The target is a DUF2795 domain-containing protein from a Chloroflexota bacterium, and the sequence used may represent just one domain of it. The binder is a 113-residue nanobody (VHH).

Target sequence: MLPRAEPKDWEEILELLEFPASLSEIMKRARDIGGIDHEVHEIIGRLPRDRYDSLEDFLKDIRKTYLADGIAPDKFPV

Starting design: QVQLQESGGGLVQPGGSLRLSCAASGTIKSLRFAGWYRQAPGKERELVASILRGRIRTYAESVEGRFTISRDNVKNTLYLQMNSLKPEDTAMYYCRDWRSNSWGQGTQVTVSS

The two are predicted to dock like this:
């Protein structure tokens, strides 16, 4: 199984985020940028924590979400 | 299109150090969103360390404090400094550039007495 989002689709939002941040702030930022990939929005909306202290923690949860969706680790777009 | 070539692997004793290099043949922007993976025999490939925007670094729990990822902007080269090496670090190590979805051919690291 392969993700639809490409690394560049994730990079668009990742470059603009500052941490610490709440999930609500991150989702608002994604909406405000415009043109962010549908899968990026969908994954972010399913993340388990309400707040992320670092980009590292955010990426770890994104990767866990892809893993739970059946994506092999070497196919993660992050 | 980016081509990646790893180097710096070898045989080293436990407690030793190695520095892996990954040279990119693409633009100066290559390897800004990149990482090192490893694959031990009989195991799945795992992410060891990653770098975002050439400066924000993440590490697998098993290597944190021992490995350091870095990037040389001038040489367009990604590095993995590996200290305090253990036998369980034995693996083929691969460089990946996320933006181009390019992989290197790998460099073998063997930690053995």
């Amino acid at each position: 199984m392969l993700p639809r989002a490409e690394p560049k689709d994730w990079e668009e939002i990742l470059e603009l985020l500052e941490f610490p941040a709440s999930l609500s702030e991150i989702m608002k930022r994604a909406r405000d940028i415009g043109g962010i990939d549908h899968e990026v929005h969908e994954i972010i909306g399913r993340l388990p924590r309400d707040r992320y202290d670092s980009l590292e923690d955010f990426l770890k949860d994104i990767r866990k979400t892809y893993l739970a969706d059946g994506i092999a680790p070497d196919k993660f777009p992050v | 299109q980016v081509q990646l070539q790893e180097s710096g692997g070898g045989l080293v004793q436990p407690g030793g150090s190695l520095r892996l290099s990954c040279a990119a043949s693409g633009t100066i922007k290559s390897l800004r969103f990149a990482g090192w993976y490893r694959q031990a025999p009989g195991k799945e490939r795992e992410l060891v360390a990653s770098i975002l925007r050439g400066r924000i670094r993440t590490y697998a729990e098993s290597v944190e404090g021992r490995f350091t990822i870095s990037r040389d902007n001038v040489k367009n080269t990604l590095y993995l400094q590996m200290n305090s090496l253990k036998p369980e670090d034995t693996a083929m190590y691969y460089c990946r550039d996320w933006r181009s979805n390019s992989w290197g051919q790998g460099t073998q690291v063997t930690v053995s007495s």

The starting design cannot be placed on the target with confidence, so it has no defined interface. All structures here are predicted, and each effect on binding is computed from the modelled interface rather than measured. Each mutant is made from the template, the best design up to that point. Numbering is sequential along each chain and follows no antibody scheme.

## Mutant 1: L52Y and R53A

Both mutations lie in binder CDR2, where L52 and R53 have no assignable contacts. Together, the changes increase the binder's predicted affinity, and the mutant becomes the template. A defined pose appears, with Y52 resting against target L14 and L55 and hydrogen bonding to target E15, while A53 makes no lasting contact. Tyrosine plausibly suits a leucine patch with a polar rim, although the two mutations cannot be credited separately.

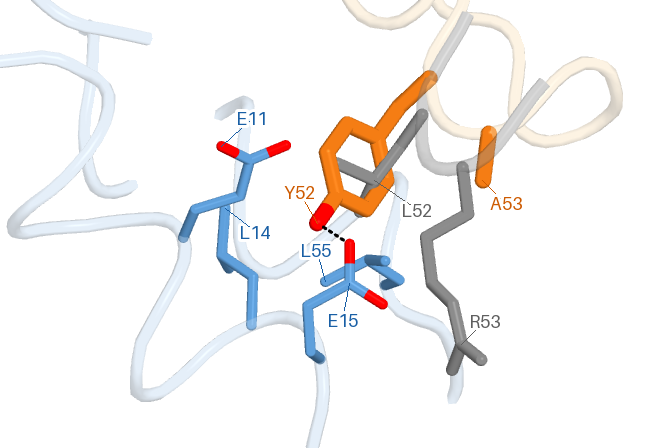
L52Y and R53A near target E11, L14, E15 and L55, with old side chains gray, new ones orange and target residues blue. Throughout, dashed lines are the polar contacts of just the one model drawn; only those that persist from model to model count as bonds in the text.

## Mutant 2: T58A

Binder T58, in CDR2, lies against target E56 and L59 and hydrogen bonds to target R63. T58A pushes modelled binding sharply downward and is discarded. No reliable pose remains, suggesting that this template's arrangement depends on the hydroxyl or the bulk of the threonine.

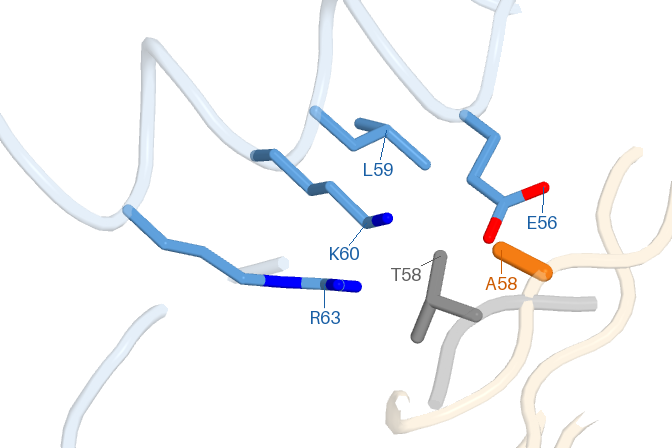
T58A with target E56, L59, K60 and R63.

## Mutant 3: R57N and W98L

Binder R57, in CDR2, only grazes target E56. W98, in CDR3, covers target P7, P77 and V78 and hydrogen bonds to the backbone of target F76 and V78. The pair is expected to make binding much weaker, and the template is retained. The binder loses its defined placement, perhaps because leucine lacks a flat ring to lay against the prolines, though R57N may contribute.

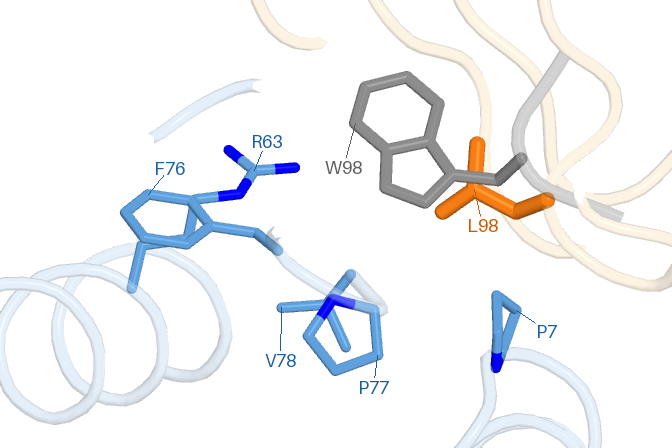
W98L with target P7, R63, F76, P77 and V78.

## Mutant 4: R96H and R99K

In binder CDR3, R96 hydrogen bonds to the backbone of target F76, and R99 forms a salt bridge with target E11. The prediction for this pair is a large loss in affinity, so neither mutation is kept. The pose becomes uncertain. Lysine preserves the charge, but both replacements lack arginine's reach and its broad hydrogen-bonding tip, which could matter at either site.

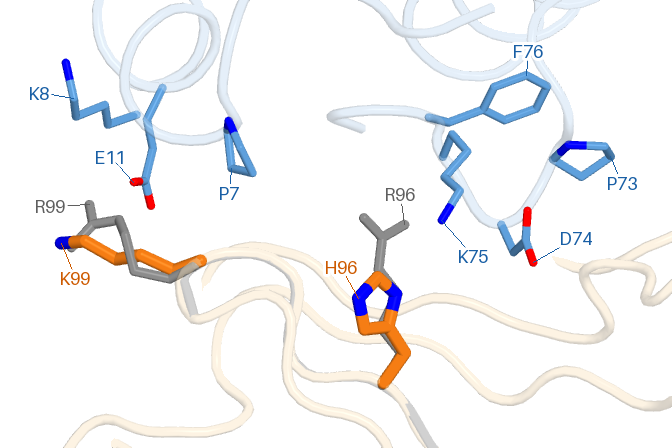
R96H and R99K overlaid on the template pose, with target P7, K8, E11, P73, D74, K75 and F76.

## Mutant 5: F33T and W98F

Binder F33, in CDR1, touches target V78, while W98 covers target P7, P77 and V78 and bonds to the nearby backbone. These changes greatly increase predicted affinity, and both enter the template.

T33 now contacts and hydrogen bonds to target E11. F98 keeps the proline and valine contacts without the backbone bonds, suggesting that an aromatic face is enough there. The pose also shifts: binder Y52 gains target V78, A53 gains target E15, and I56 gains target L14. Binder R32 loses its salt bridge to target E15, and binder Y37 and L47 leave target D74 and R63, respectively. The smaller side chains may let CDR2 settle more closely, but neither mutation is tested alone.

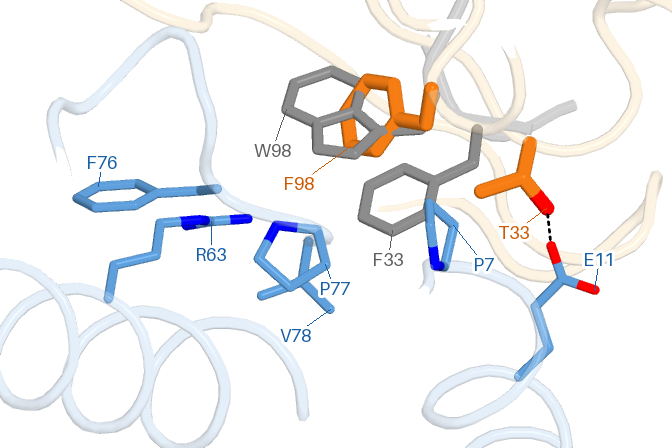
F33T and W98F with target P7, E11, R63, F76, P77 and V78.

## Mutant 6: A53L and R99Y

Binder A53 sits against target E15, and R99 lies along target P7 and K8 while pairing with target E11. The mutations drive computed binding steeply downward and are dropped. No dependable pose is found. Tyrosine cannot replace the salt bridge, and leucine may crowd target E15; either could explain the result.

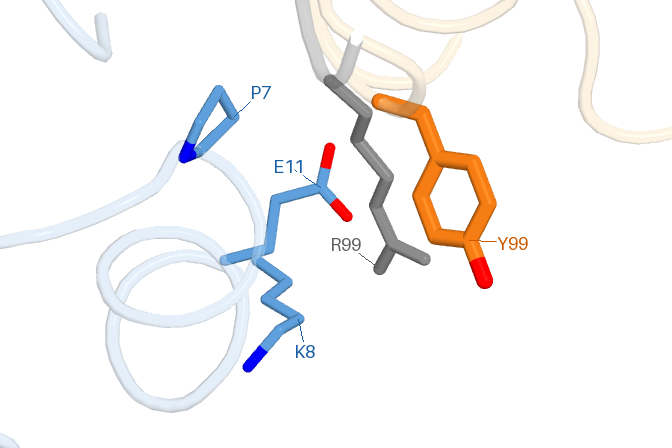
R99Y with target P7, K8 and E11.

## Mutant 7: Y59W

Binder Y59, in CDR2, makes only marginal contact with target E56. Y59W is expected to weaken binding greatly, and the template stands. The mutant has no settled placement, an effect that the faint original contact does not explain.

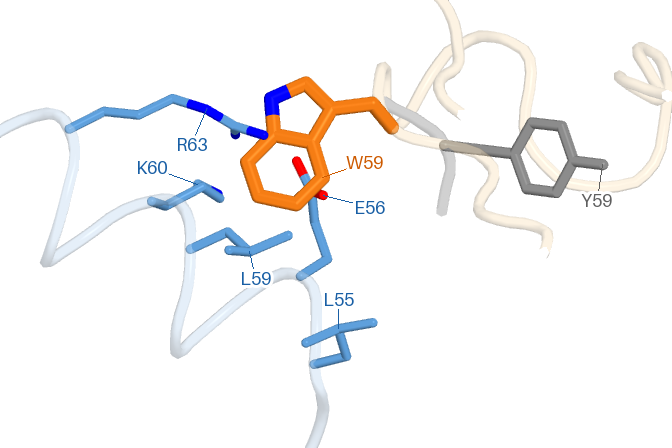
Y59W overlaid on the template pose, with target L55, E56, L59, K60 and R63.

## Mutant 8: K29D and F98N

Binder K29, in CDR1, has no persistent target contact, whereas F98 covers target P7, P77 and V78. The computed result is a large loss in affinity, and the pair is set aside. The interface is no longer defined. A small, polar asparagine is probably a poor match for this nonpolar patch, although the charge reversal at binder position 29 may also matter.

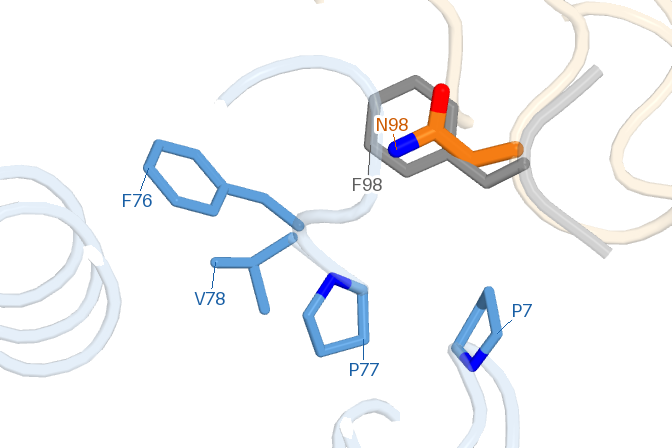
F98N with target P7, F76, P77 and V78.

## Mutant 9: Y59A

This mutation removes the ring of binder Y59, which only brushes target E56. The change greatly decreases predicted affinity and is not retained. The pose is unresolved. Since both a larger and a smaller residue fare badly, tyrosine may support the binder's own local structure, but the target contacts do not establish this.

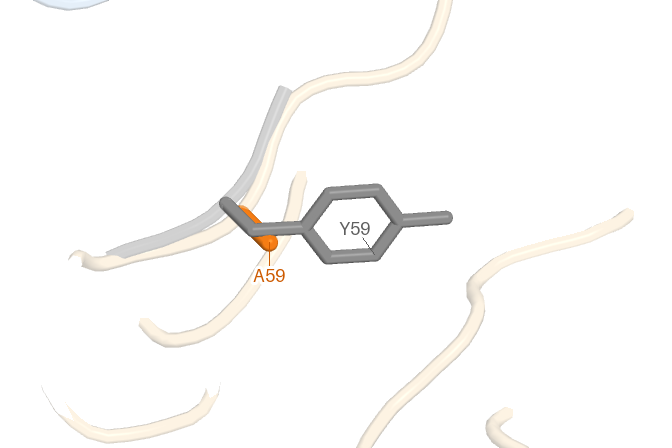
Y59A overlaid on the template pose, with no target residue close enough to be drawn.

## Mutant 10: R96G

In the current template, binder R96 hydrogen bonds to the backbone of target D74 and F76. R96G sends modelled binding far lower, leaving the template unchanged. The binder cannot be reliably placed. This single mutation suggests that the arginine anchors the target's C-terminal segment, although glycine may also loosen CDR3.

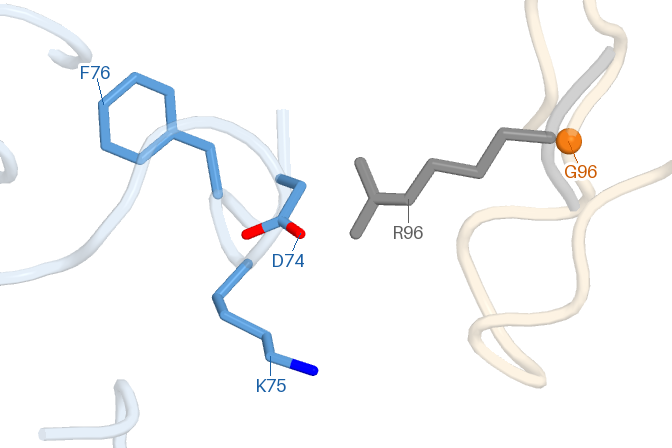
R96G overlaid on the template pose, with target D74, K75 and F76.

## Mutant 11: Y59H and N101K

Binder Y59 grazes target E56, and N101, in CDR3, lightly touches target D74 and K75. Binding is expected to be much weaker with these mutations, and neither is carried forward. No clear pose emerges. Such light contacts explain little, but the outcome matches the other replacements of Y59, and a lysine near target K75 could add repulsion.

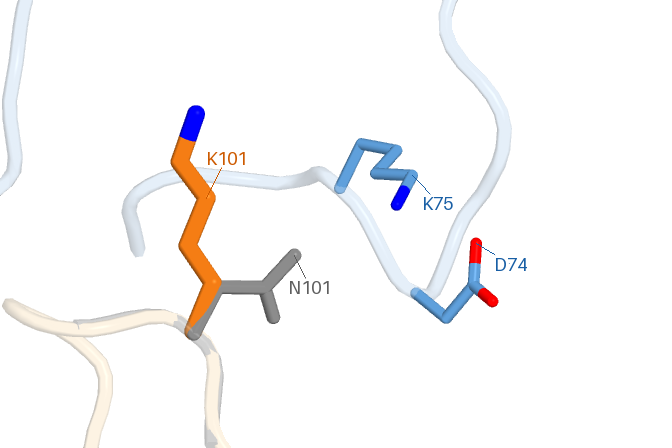
N101K overlaid on the template pose, with target D74 and K75.

## Mutant 12: I56H

Binder I56, in CDR2, rests on target L14 and E15. The prediction for I56H is a large loss in affinity, and the template is kept. The mutant lacks a trustworthy pose. A polar, planar imidazole probably fits this helical surface less well than an aliphatic side chain.

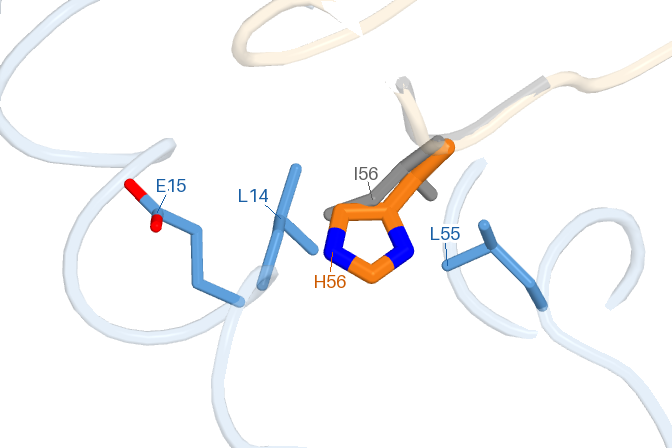
I56H overlaid on the template pose, with target L14, E15 and L55.

## Mutant 13: T58A

T58A is now made in the template carrying F33T and W98F, where binder T58 touches target L55 and hydrogen bonds to target E56. Here the change increases predicted affinity, and the mutant becomes the template. A58 keeps the contact with target L55 and gives up the hydrogen bond.

The contrast with mutant 2 probably reflects the shifted pose, in which the threonine no longer bonds to target R63. A compact methyl group may now fit more easily, though the contacts alone do not account for the gain.

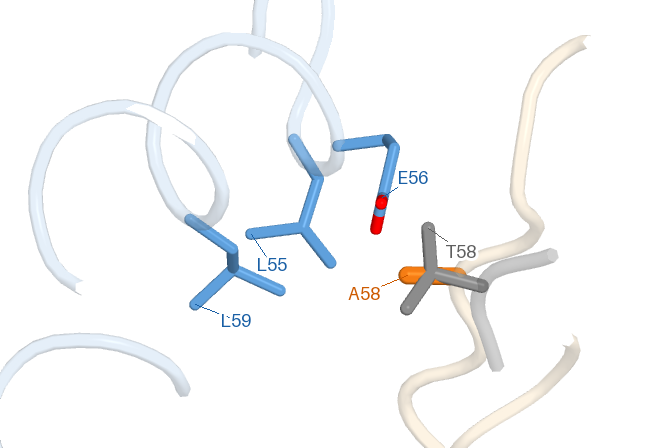
T58A with target L55, E56 and L59.

## Mutant 14: R96Y and F98N

Binder R96 bonds to the backbone of target D74 and F76, and F98 lies over target P7, P77 and V78. The pair pushes computed binding strongly downward and is rejected. The pose is lost. Both mutations probably disturb the hold of CDR3 on the target's C-terminal segment, in keeping with mutants 8 and 10.

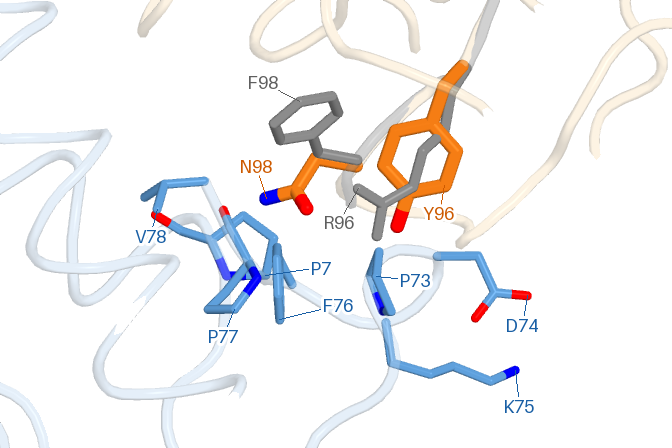
R96Y and F98N overlaid on the template pose, with target P7, P73, D74, K75, F76, P77 and V78.

## Mutant 15: A58S

Binder A58 contacts target L55, and A58S adds a hydroxyl to it. Binding is expected to be about the same, so alanine stays in the template. S58 retains that contact and restores a hydrogen bond to target E56. The bond may only repay the cost of removing water from the two polar groups.

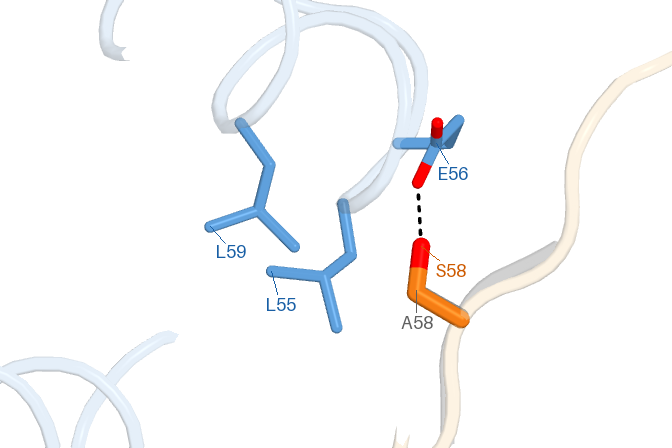
A58S with target L55, E56 and L59.

## Mutant 16: Y52L and R99V

Binder Y52 nestles among target L14, L59 and V78 and hydrogen bonds to target R63. R99 touches target P7 and forms the salt bridge with target E11. The modelled outcome is a large loss in affinity, and both mutations are discarded. No convincing placement survives. The shorter, nonpolar replacements can make neither polar interaction, a likely cause that cannot be apportioned between them.

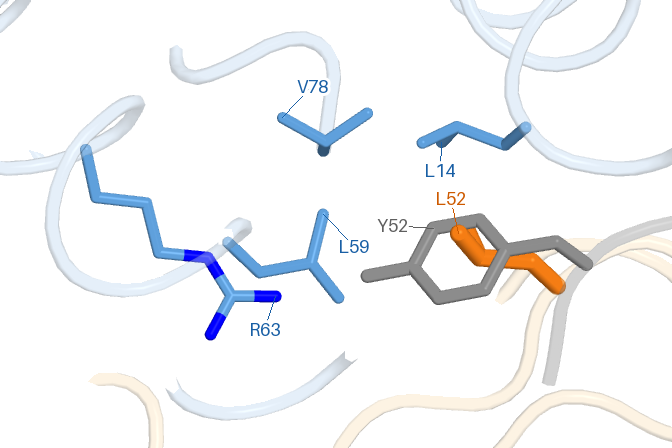
Y52L with target L14, L59, R63 and V78.

## Mutant 17: I56L

Binder I56, which lies against target L14 and E15, is exchanged for its isomer. I56L increases predicted affinity and joins the template. Binder L56 keeps both contacts, and A58 gains one with target E56. Moving the branch point of the side chain may let CDR2 sit more snugly while preserving its nonpolar character.

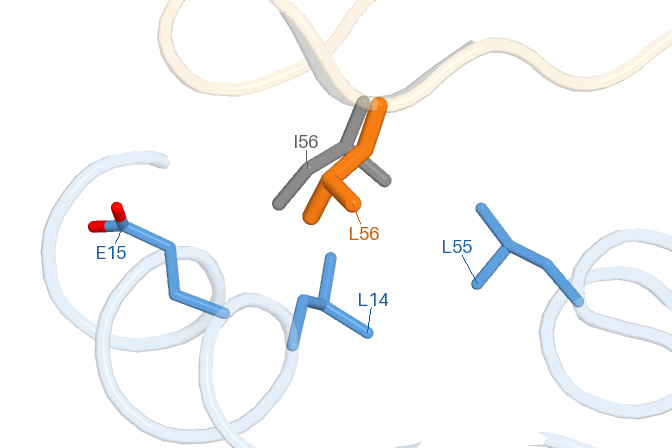
I56L with target L14, E15 and L55.

## Mutant 18: Y52F and Y59W

Binder Y52 contacts target L14, L59 and V78 and bonds to target R63, while Y59 just reaches target E56. The mutations push predicted binding far downward and are not adopted. A pose persists, with F52 keeping the nonpolar contacts but losing the hydrogen bond, and W59 still grazing target E56. The missing hydroxyl may matter, but Y59W was strongly unfavorable alone in mutant 7 and could account for the loss.

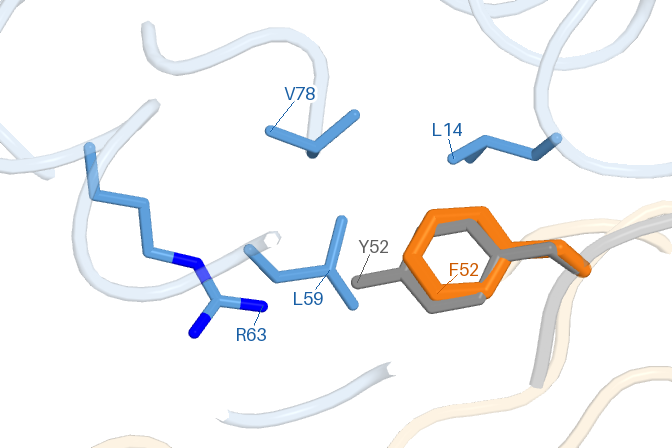
Y52F with target L14, L59, R63 and V78.

## Final design and target preferences

The best design is mutant 17, which carries F33T, L52Y, R53A, I56L, T58A and W98F. It has a confidently modelled interface and is predicted to bind far better than the starting design.

Final sequence: QVQLQESGGGLVQPGGSLRLSCAASGTIKSLRTAGWYRQAPGKERELVASIYAGRLRAYAESVEGRFTISRDNVKNTLYLQMNSLKPEDTAMYYCRDFRSNSWGQGTQVTVSS

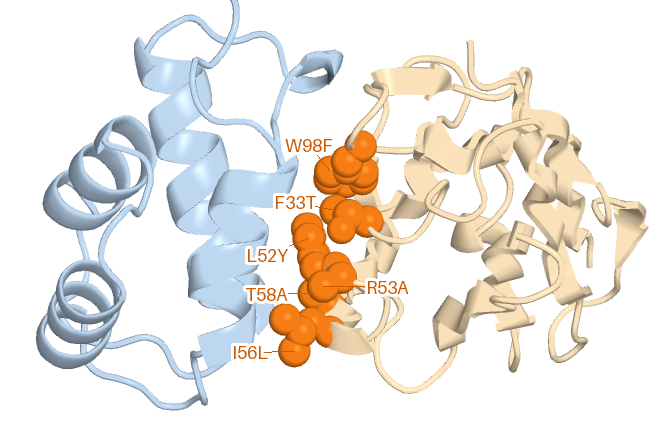
The final complex, with the target pale blue, the binder pale orange and side chains that differ from the start as orange spheres.

The predictions favor a binder that engages the target's helices with CDR2 and its C-terminal segment with CDR3. In CDR2, they favor tyrosine at 52, with its ring among target L14, L59 and V78 and its hydroxyl near target R63. Position 56 suits an aliphatic residue, preferably leucine, against target L14 and E15. In the final pose, position 58 suits a small residue, alanine or serine, beside target L55 and E56. Binder A53 also touches target E15, with which binder R55 forms a salt bridge.

In CDR3, the favored residues are arginine at 96 for the backbone of target D74 and F76, phenylalanine at 98 for target P7, P77 and V78, and arginine at 99 for target E11. That glutamate also accepts a hydrogen bond from binder T33. Framework W103 contacts target D74, although neither it nor binder R55 is varied.

The predictions disfavor glycine at binder position 96, histidine at 56, and every tested replacement of Y59 despite its marginal contact. Nonaromatic residues at 98 and replacements of R99 also appear best avoided, though that evidence comes only from double mutants. Overall, close fit seems to count for more than an added hydrogen bond, and a side chain's value can reverse when the pose shifts.